# A minibinder against a Bacillaceae antibiotic biosynthesis monooxygenase

A phenylalanine on one helix of the target, an antibiotic biosynthesis monooxygenase from Bacillaceae, lay against two valines of the starting minibinder. A second target helix and a long loop completed the site around it. Every statement here about structure or binding rests on computation rather than experiment.

Target sequence: MKLYITSGTQSFLTKMMEEHQNKELILMQNEDQFILIHQSEEDTFFKEPRKYEVITGFGKFPKKGFAAFHYIPVTDEGRPLFEYHFKNQAVLMQKEPNLTAIRVLRPLASDTYLILTVWEHETSYKNWKPAKSFEEAYSKTNTGKGNQKLPKVFPRPSFITRYTIVNNDKA

Starting binder: NEEEEEEEPILVVLAMQIFRVLPPEARKKVFKALEEKNLDKLISLLEYYFEKRLGSSSKPVKILRKMKRKRRRRKQ

The binder's first helix supplied most of the interface, with support from the other three. Each variant was made from, and compared with, the best design so far, called the parent sequence.

## Helix 1 and the edges of the site

Phe19→Ile with Arg20→Met reduced predicted binding. Binder Phe19 had rested on target Pro80, while Arg20 lay against target Glu77 and hydrogen-bonded to the Asp76 backbone. The variant could not be placed reliably. Losing either the aromatic ring or the charged hydrogen-bond donor might have been responsible.

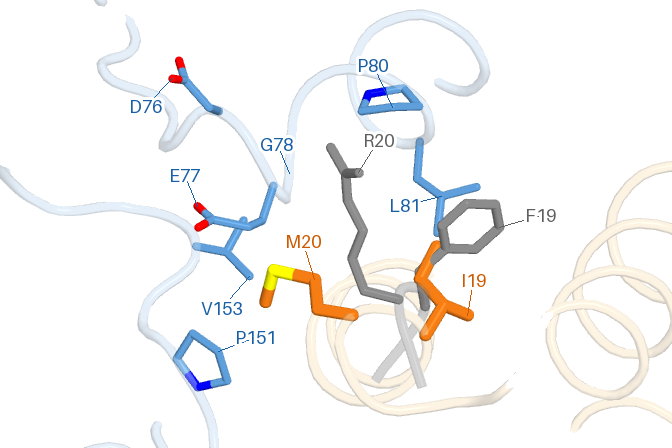
Phe19→Ile and Arg20→Met near target Asp76, Glu77 and Pro80, with old side chains gray, new ones orange and target residues blue. In every panel, a dashed line is a polar contact in that particular model; only those that persist from model to model count as bonds in the text.

Gln17→His with Lys59→Asn was expected to hurt badly. Binder Gln17 had only brushed target Tyr138, Thr141 and the long loop, whereas Lys59, on helix 4, met Thr143 and hydrogen-bonded to the Asn142 backbone. No convincing complex emerged. Asparagine may have been too short or histidine awkwardly shaped; the pair could not separate these.

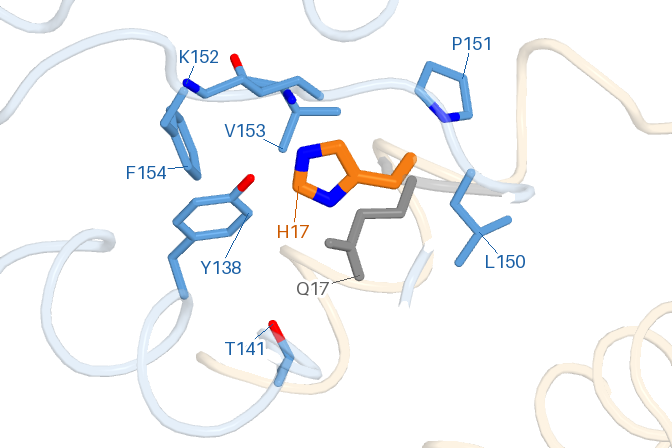
Gln17→His, laid onto the earlier design's pose, near target Tyr138, Thr141 and Leu150.

Glu5→Lys left predicted binding unchanged and was not kept. The binder's glutamate had grazed target Lys132, and the lysine found no lasting partner, so charge seemed to matter little here.

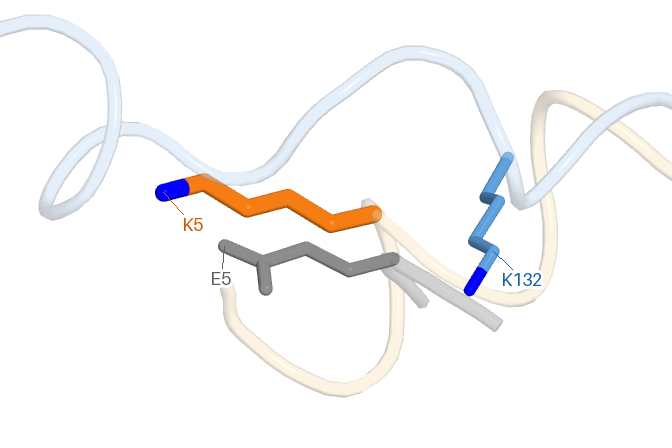
Glu5→Lys beside target Lys132.

## The middle of helix 1

Val12→Ser greatly underperformed in silico. Binder Val12 had sat against target His85 and Phe134, and with serine the binding mode became uncertain. A small polar side chain probably covered those rings poorly, and a hydroxyl is costly to remove from water.

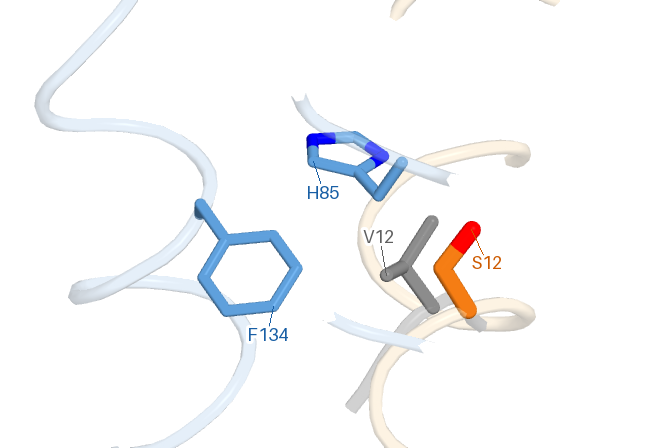
Val12→Ser beside target His85 and Phe134.

Val13→Tyr with Arg53→Asp was predicted to be harmful. Binder Val13 had nestled among target Phe134, Ala137, Tyr138 and Phe154, while Arg53, on helix 3, only skimmed Lys149 and Leu150. Tyrosine may have been too large or polar for that recess, but with two mutations and no dependable pose, the cause stayed open.

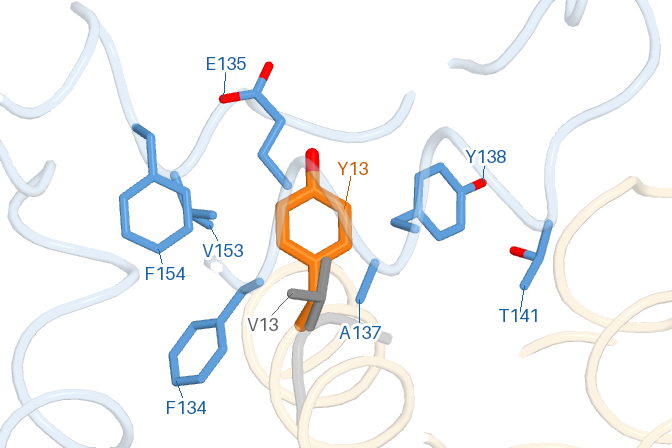
Val13→Tyr among target Phe134, Ala137, Tyr138 and Phe154.

With Met16→Lys, predicted binding was sharply reduced. Binder Met16 had reached among target Gly78, Leu81, Phe82, Val153 and Phe154, and the variant had no well-defined placement. Lysine has a similar length, but would presumably bury a charge in a pocket offering nothing to balance it.

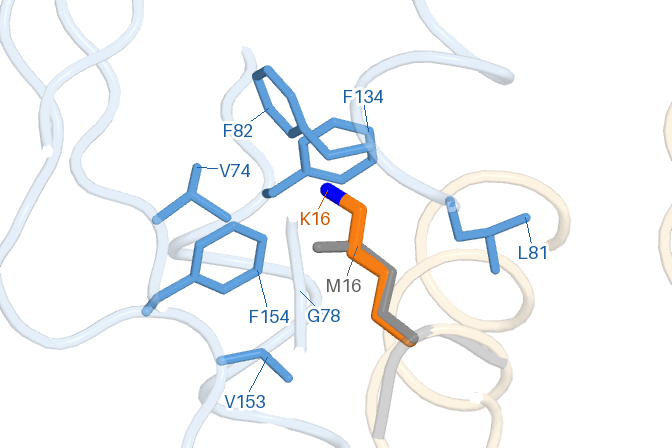
Met16→Lys, laid onto the earlier design's pose, among target Leu81, Phe82, Val153 and Phe154.

## The flanks at target Pro151 and Tyr84

Val21→Tyr improved predicted binding and entered the parent sequence. Binder Val21, on helix 1, had made no steady contact, but tyrosine reached target Pro151. Aromatic rings sit well against proline, which plausibly explained the gain. Binder Gln17 also settled against target Leu150, while Val13 lost its contact with target Phe154.

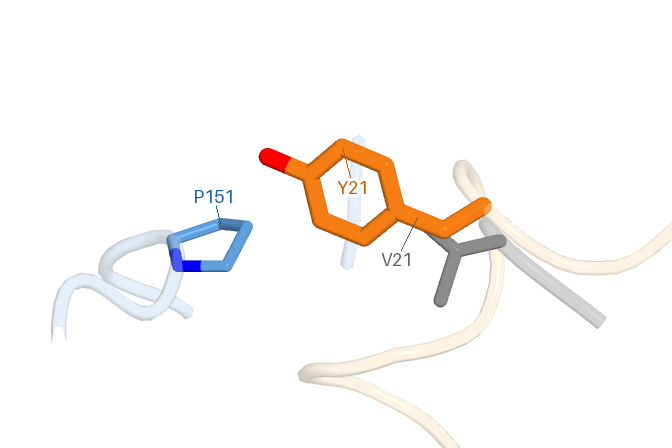
Val21→Tyr beside target Pro151.

Glu35→Asp with Lys37→His was predicted to be harmless, but offered no advantage and was dropped. On binder helix 2, Glu35 had made a backbone hydrogen bond with target Tyr84; aspartate both hydrogen-bonded to that residue and leaned on it. Binder loop position 37 stayed unengaged, and Ala15 gained contact with target Leu81. The extra contacts did not translate into a better result.

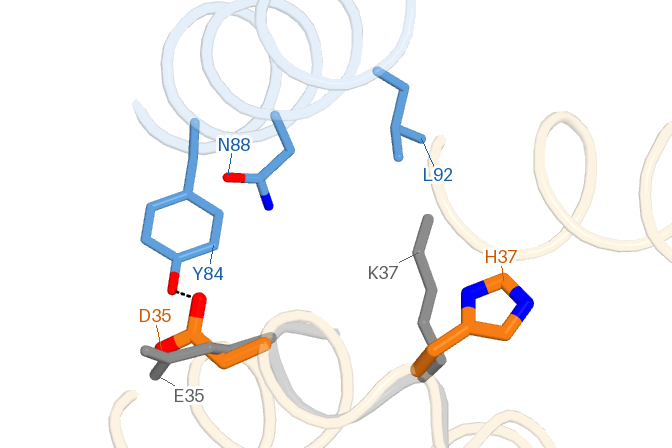
Glu35→Asp and Lys37→His with target Tyr84, Asn88 and Leu92.

Ala15→Met with Leu34→Val underperformed by a wide margin in silico. Binder Ala15 had lightly touched target Leu81, and Leu34, on helix 2, had lain against target Tyr84. No trustworthy complex resulted. Methionine may have crowded a tight space, or the shorter, β-branched valine may have served helix 2 poorly.

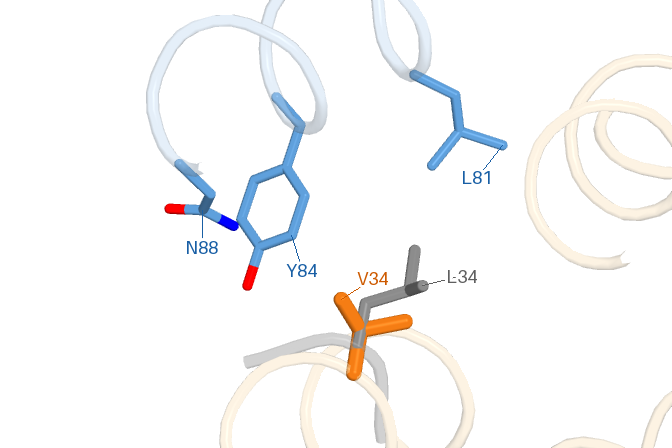
Leu34→Val near target Leu81, Tyr84 and Asn88.

Phe19→Trp with Leu34→Met left predicted binding about the same, so the parent sequence stood. The binder's tryptophan covered target Pro80 and Leu81 as phenylalanine had, and methionine kept target Tyr84 while adding Leu81. Both positions apparently accepted another large nonpolar side chain.

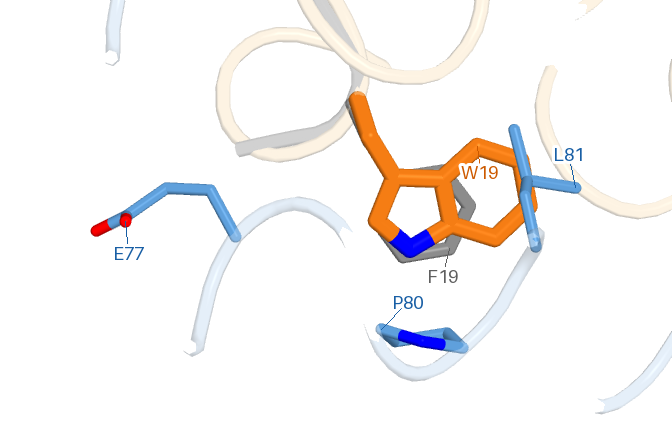
Phe19→Trp near target Glu77, Pro80 and Leu81.

## The Phe82 pocket and the helix 4 contact

Met16→Val with Ser58→His was predicted to be very harmful. Binder Met16 had filled the pocket around target Phe82, whereas Ser58, in a binder loop, had no stable target contact. The variant's placement was unresolved. Valine's short reach was the likelier cause, though an effect of histidine on the loop could not be excluded.

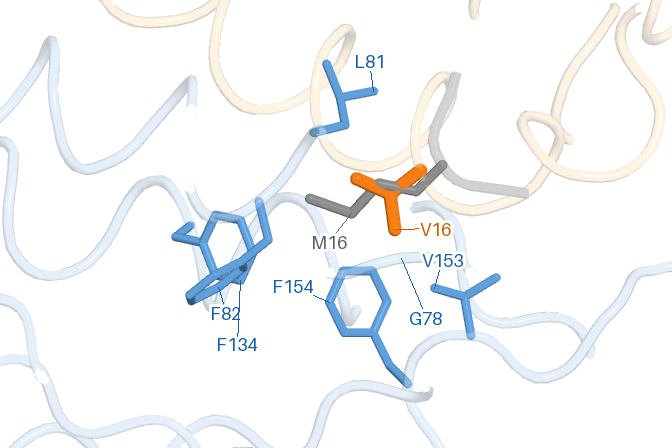
Met16→Val among target Leu81, Phe82, Phe134 and Phe154.

Met16→Glu with Lys59→Asn strongly reduced predicted binding. In the parent sequence, Met16 occupied its nonpolar pocket, and Lys59 touched target Thr143 and hydrogen-bonded to the Lys140 backbone. No reliable pose remained. A buried charge was again a plausible cause, although asparagine might have contributed.

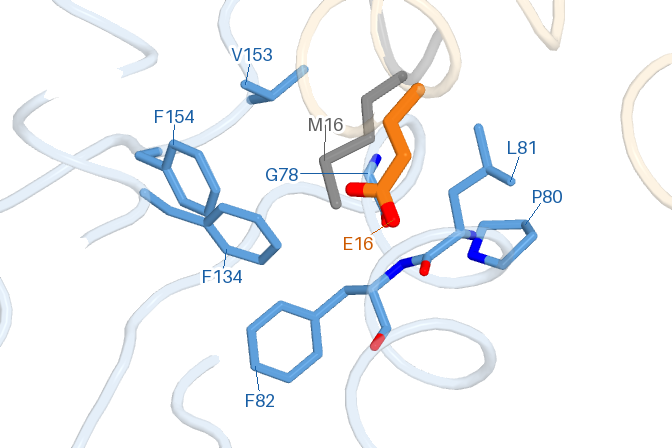
Met16→Glu, laid onto the earlier design's pose, among target Leu81, Phe82 and Phe154.

Glu5→Asp with Lys59→Leu was expected neither to help nor to hurt, and was not retained. Binder Asp5 just grazed target Ala131 and Lys132. Leu59 kept the contact with target Thr143 without lysine's hydrogen bond, suggesting that bond was dispensable. Binder Ile10 also let go of target Lys140, and Phe31 and Leu34 lost interactions with target Tyr84, at no evident net cost.

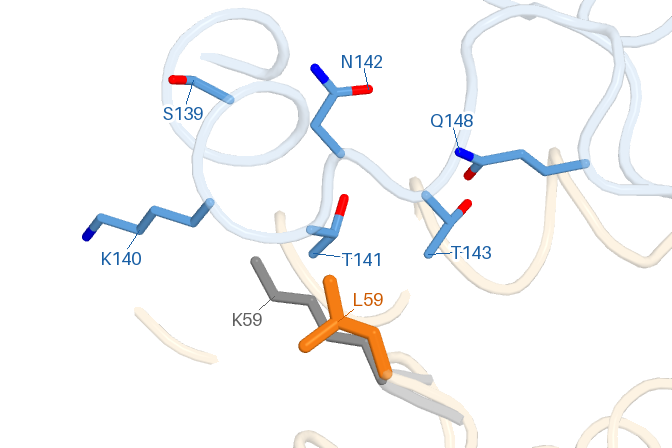
Lys59→Leu near target Lys140, Asn142 and Thr143.

Ala15→Leu with Met16→Leu severely underperformed in silico. Binder Ala15 had sat at the edge of target Leu81, with Met16 in the pocket beside it, and the variant could not be docked with confidence. Both replacements were nonpolar, so shape was the probable problem: too much bulk at 15, a branched chain at 16, or both.

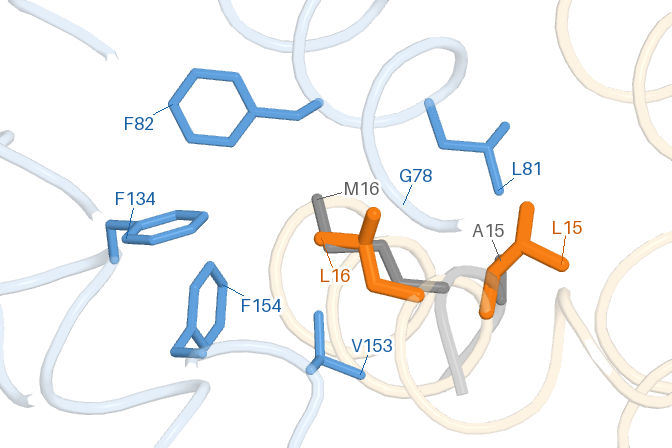
Ala15→Leu and Met16→Leu near target Leu81, Phe82 and Phe154.

## Helix 1 between target Glu77 and Phe134

Pro9→Ala with Phe19→Trp was predicted to be helpful, and both joined Tyr21 in the parent sequence. Binder position 9 still touched target Phe134, and position 19 still covered Pro80 and Leu81. Binder Ile10, Tyr21 and Phe31 lost interactions with target Lys140, Pro151 and Tyr84, respectively, so the contacts did not explain the gain. Alanine may have steadied helix 1 by restoring a backbone NH, but neither mutation was tested alone.

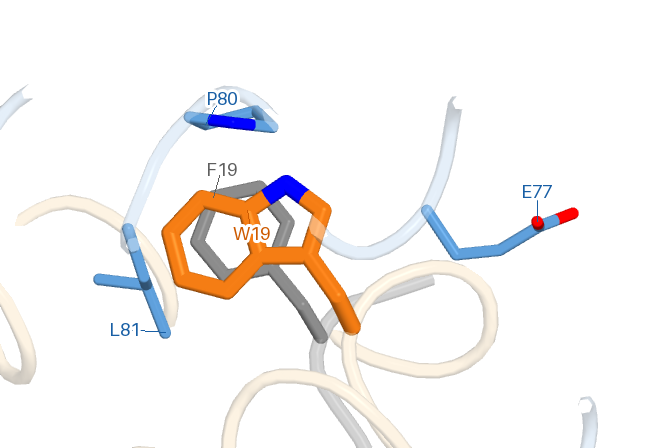
Phe19→Trp beside target Glu77, Pro80 and Leu81.

Glu5→Leu with Arg20→Lys reduced predicted binding. Binder Leu5 remained peripheral, brushing target Pro130 instead of Lys132. Arg20 had formed a salt bridge with target Glu77, but lysine merely grazed Pro151. Contacts shifted along helix 1, with Val12 and Met16 losing target Phe134 and Trp19 losing Pro80, despite some gains nearby. Arginine's reach and broad guanidinium group probably mattered beyond its charge.

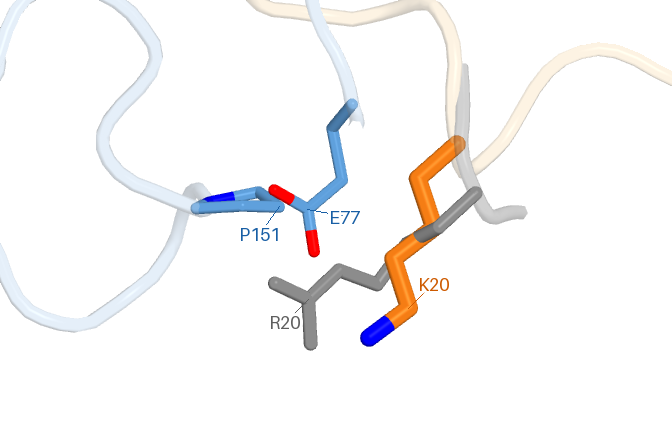
Arg20→Lys with target Glu77 and Pro151.

Gln17→Met was expected to hurt. Binder Gln17 had by now formed hydrogen bonds to the backbone and side chain of target Thr143, while touching Leu150. Methionine kept Leu150 and added Val153 but lost those bonds, and binder Ala9 slipped off target Phe134. Extra nonpolar contact apparently could not replace the amide.

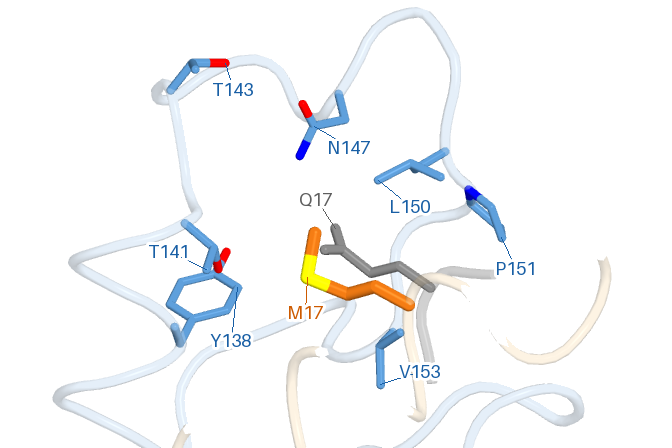
Gln17→Met near target Thr143, Leu150 and Val153.

Val12→Ile with Val13→Leu far outperformed the parent sequence in silico, and both were kept. Binder Ile12 retained target Phe134 and added Tyr84 and His85; Leu13 retained Phe134 and Tyr138 and added Ala137 and Phe154. Binder Tyr21 regained target Pro151, and Val30 and Phe31 met Leu81 and Pro80, although Gln17 left target Leu150. Slightly larger aliphatic side chains seemed to fill this aromatic surface better, with the credit belonging to the pair.

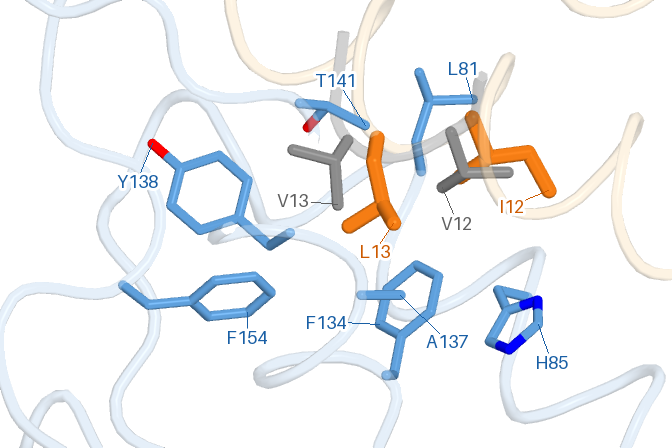
Val12→Ile and Val13→Leu among target His85, Phe134, Tyr138 and Phe154.

## The whole interface

The best design carried Pro9→Ala, Val12→Ile, Val13→Leu, Phe19→Trp and Val21→Tyr. Its predicted binding was greatly improved over the start, and its interface was modelled with confidence.

Final binder: NEEEEEEEAILILLAMQIWRYLPPEARKKVFKALEEKNLDKLISLLEYYFEKRLGSSSKPVKILRKMKRKRRRRKQ

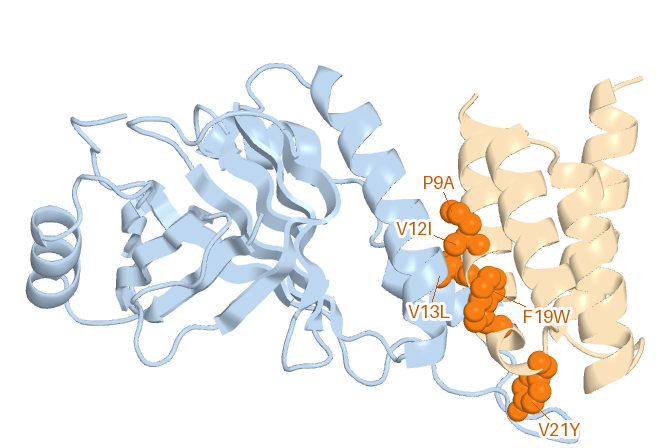
The final complex, with the target pale blue, the binder pale orange and side chains that differ from the start as orange spheres.

The predictions favored a binder helix presenting a closely fitted nonpolar face to target Leu81, Phe82, Phe134 and Phe154: medium-sized aliphatic residues at 12 and 13, and unbranched methionine at 16. Around that core, they favored a hydrogen-bonding glutamine at 17, an aromatic ring at 19 over target Pro80, arginine at 20 for target Glu77, and tyrosine at 21 by target Pro151. Alanine suited binder positions 9 and 15, and large nonpolar residues on helix 2 covered target Leu81 and Tyr84. Binder position 5 was permissive, and 59 accepted leucine.

The clearest things to avoid were serine at 12, charge at 16 and loss of the amide at 17. Paired mutations also cast doubt on tyrosine at 13, bulk at 15, branching at 16, replacing Arg20, and asparagine at 59.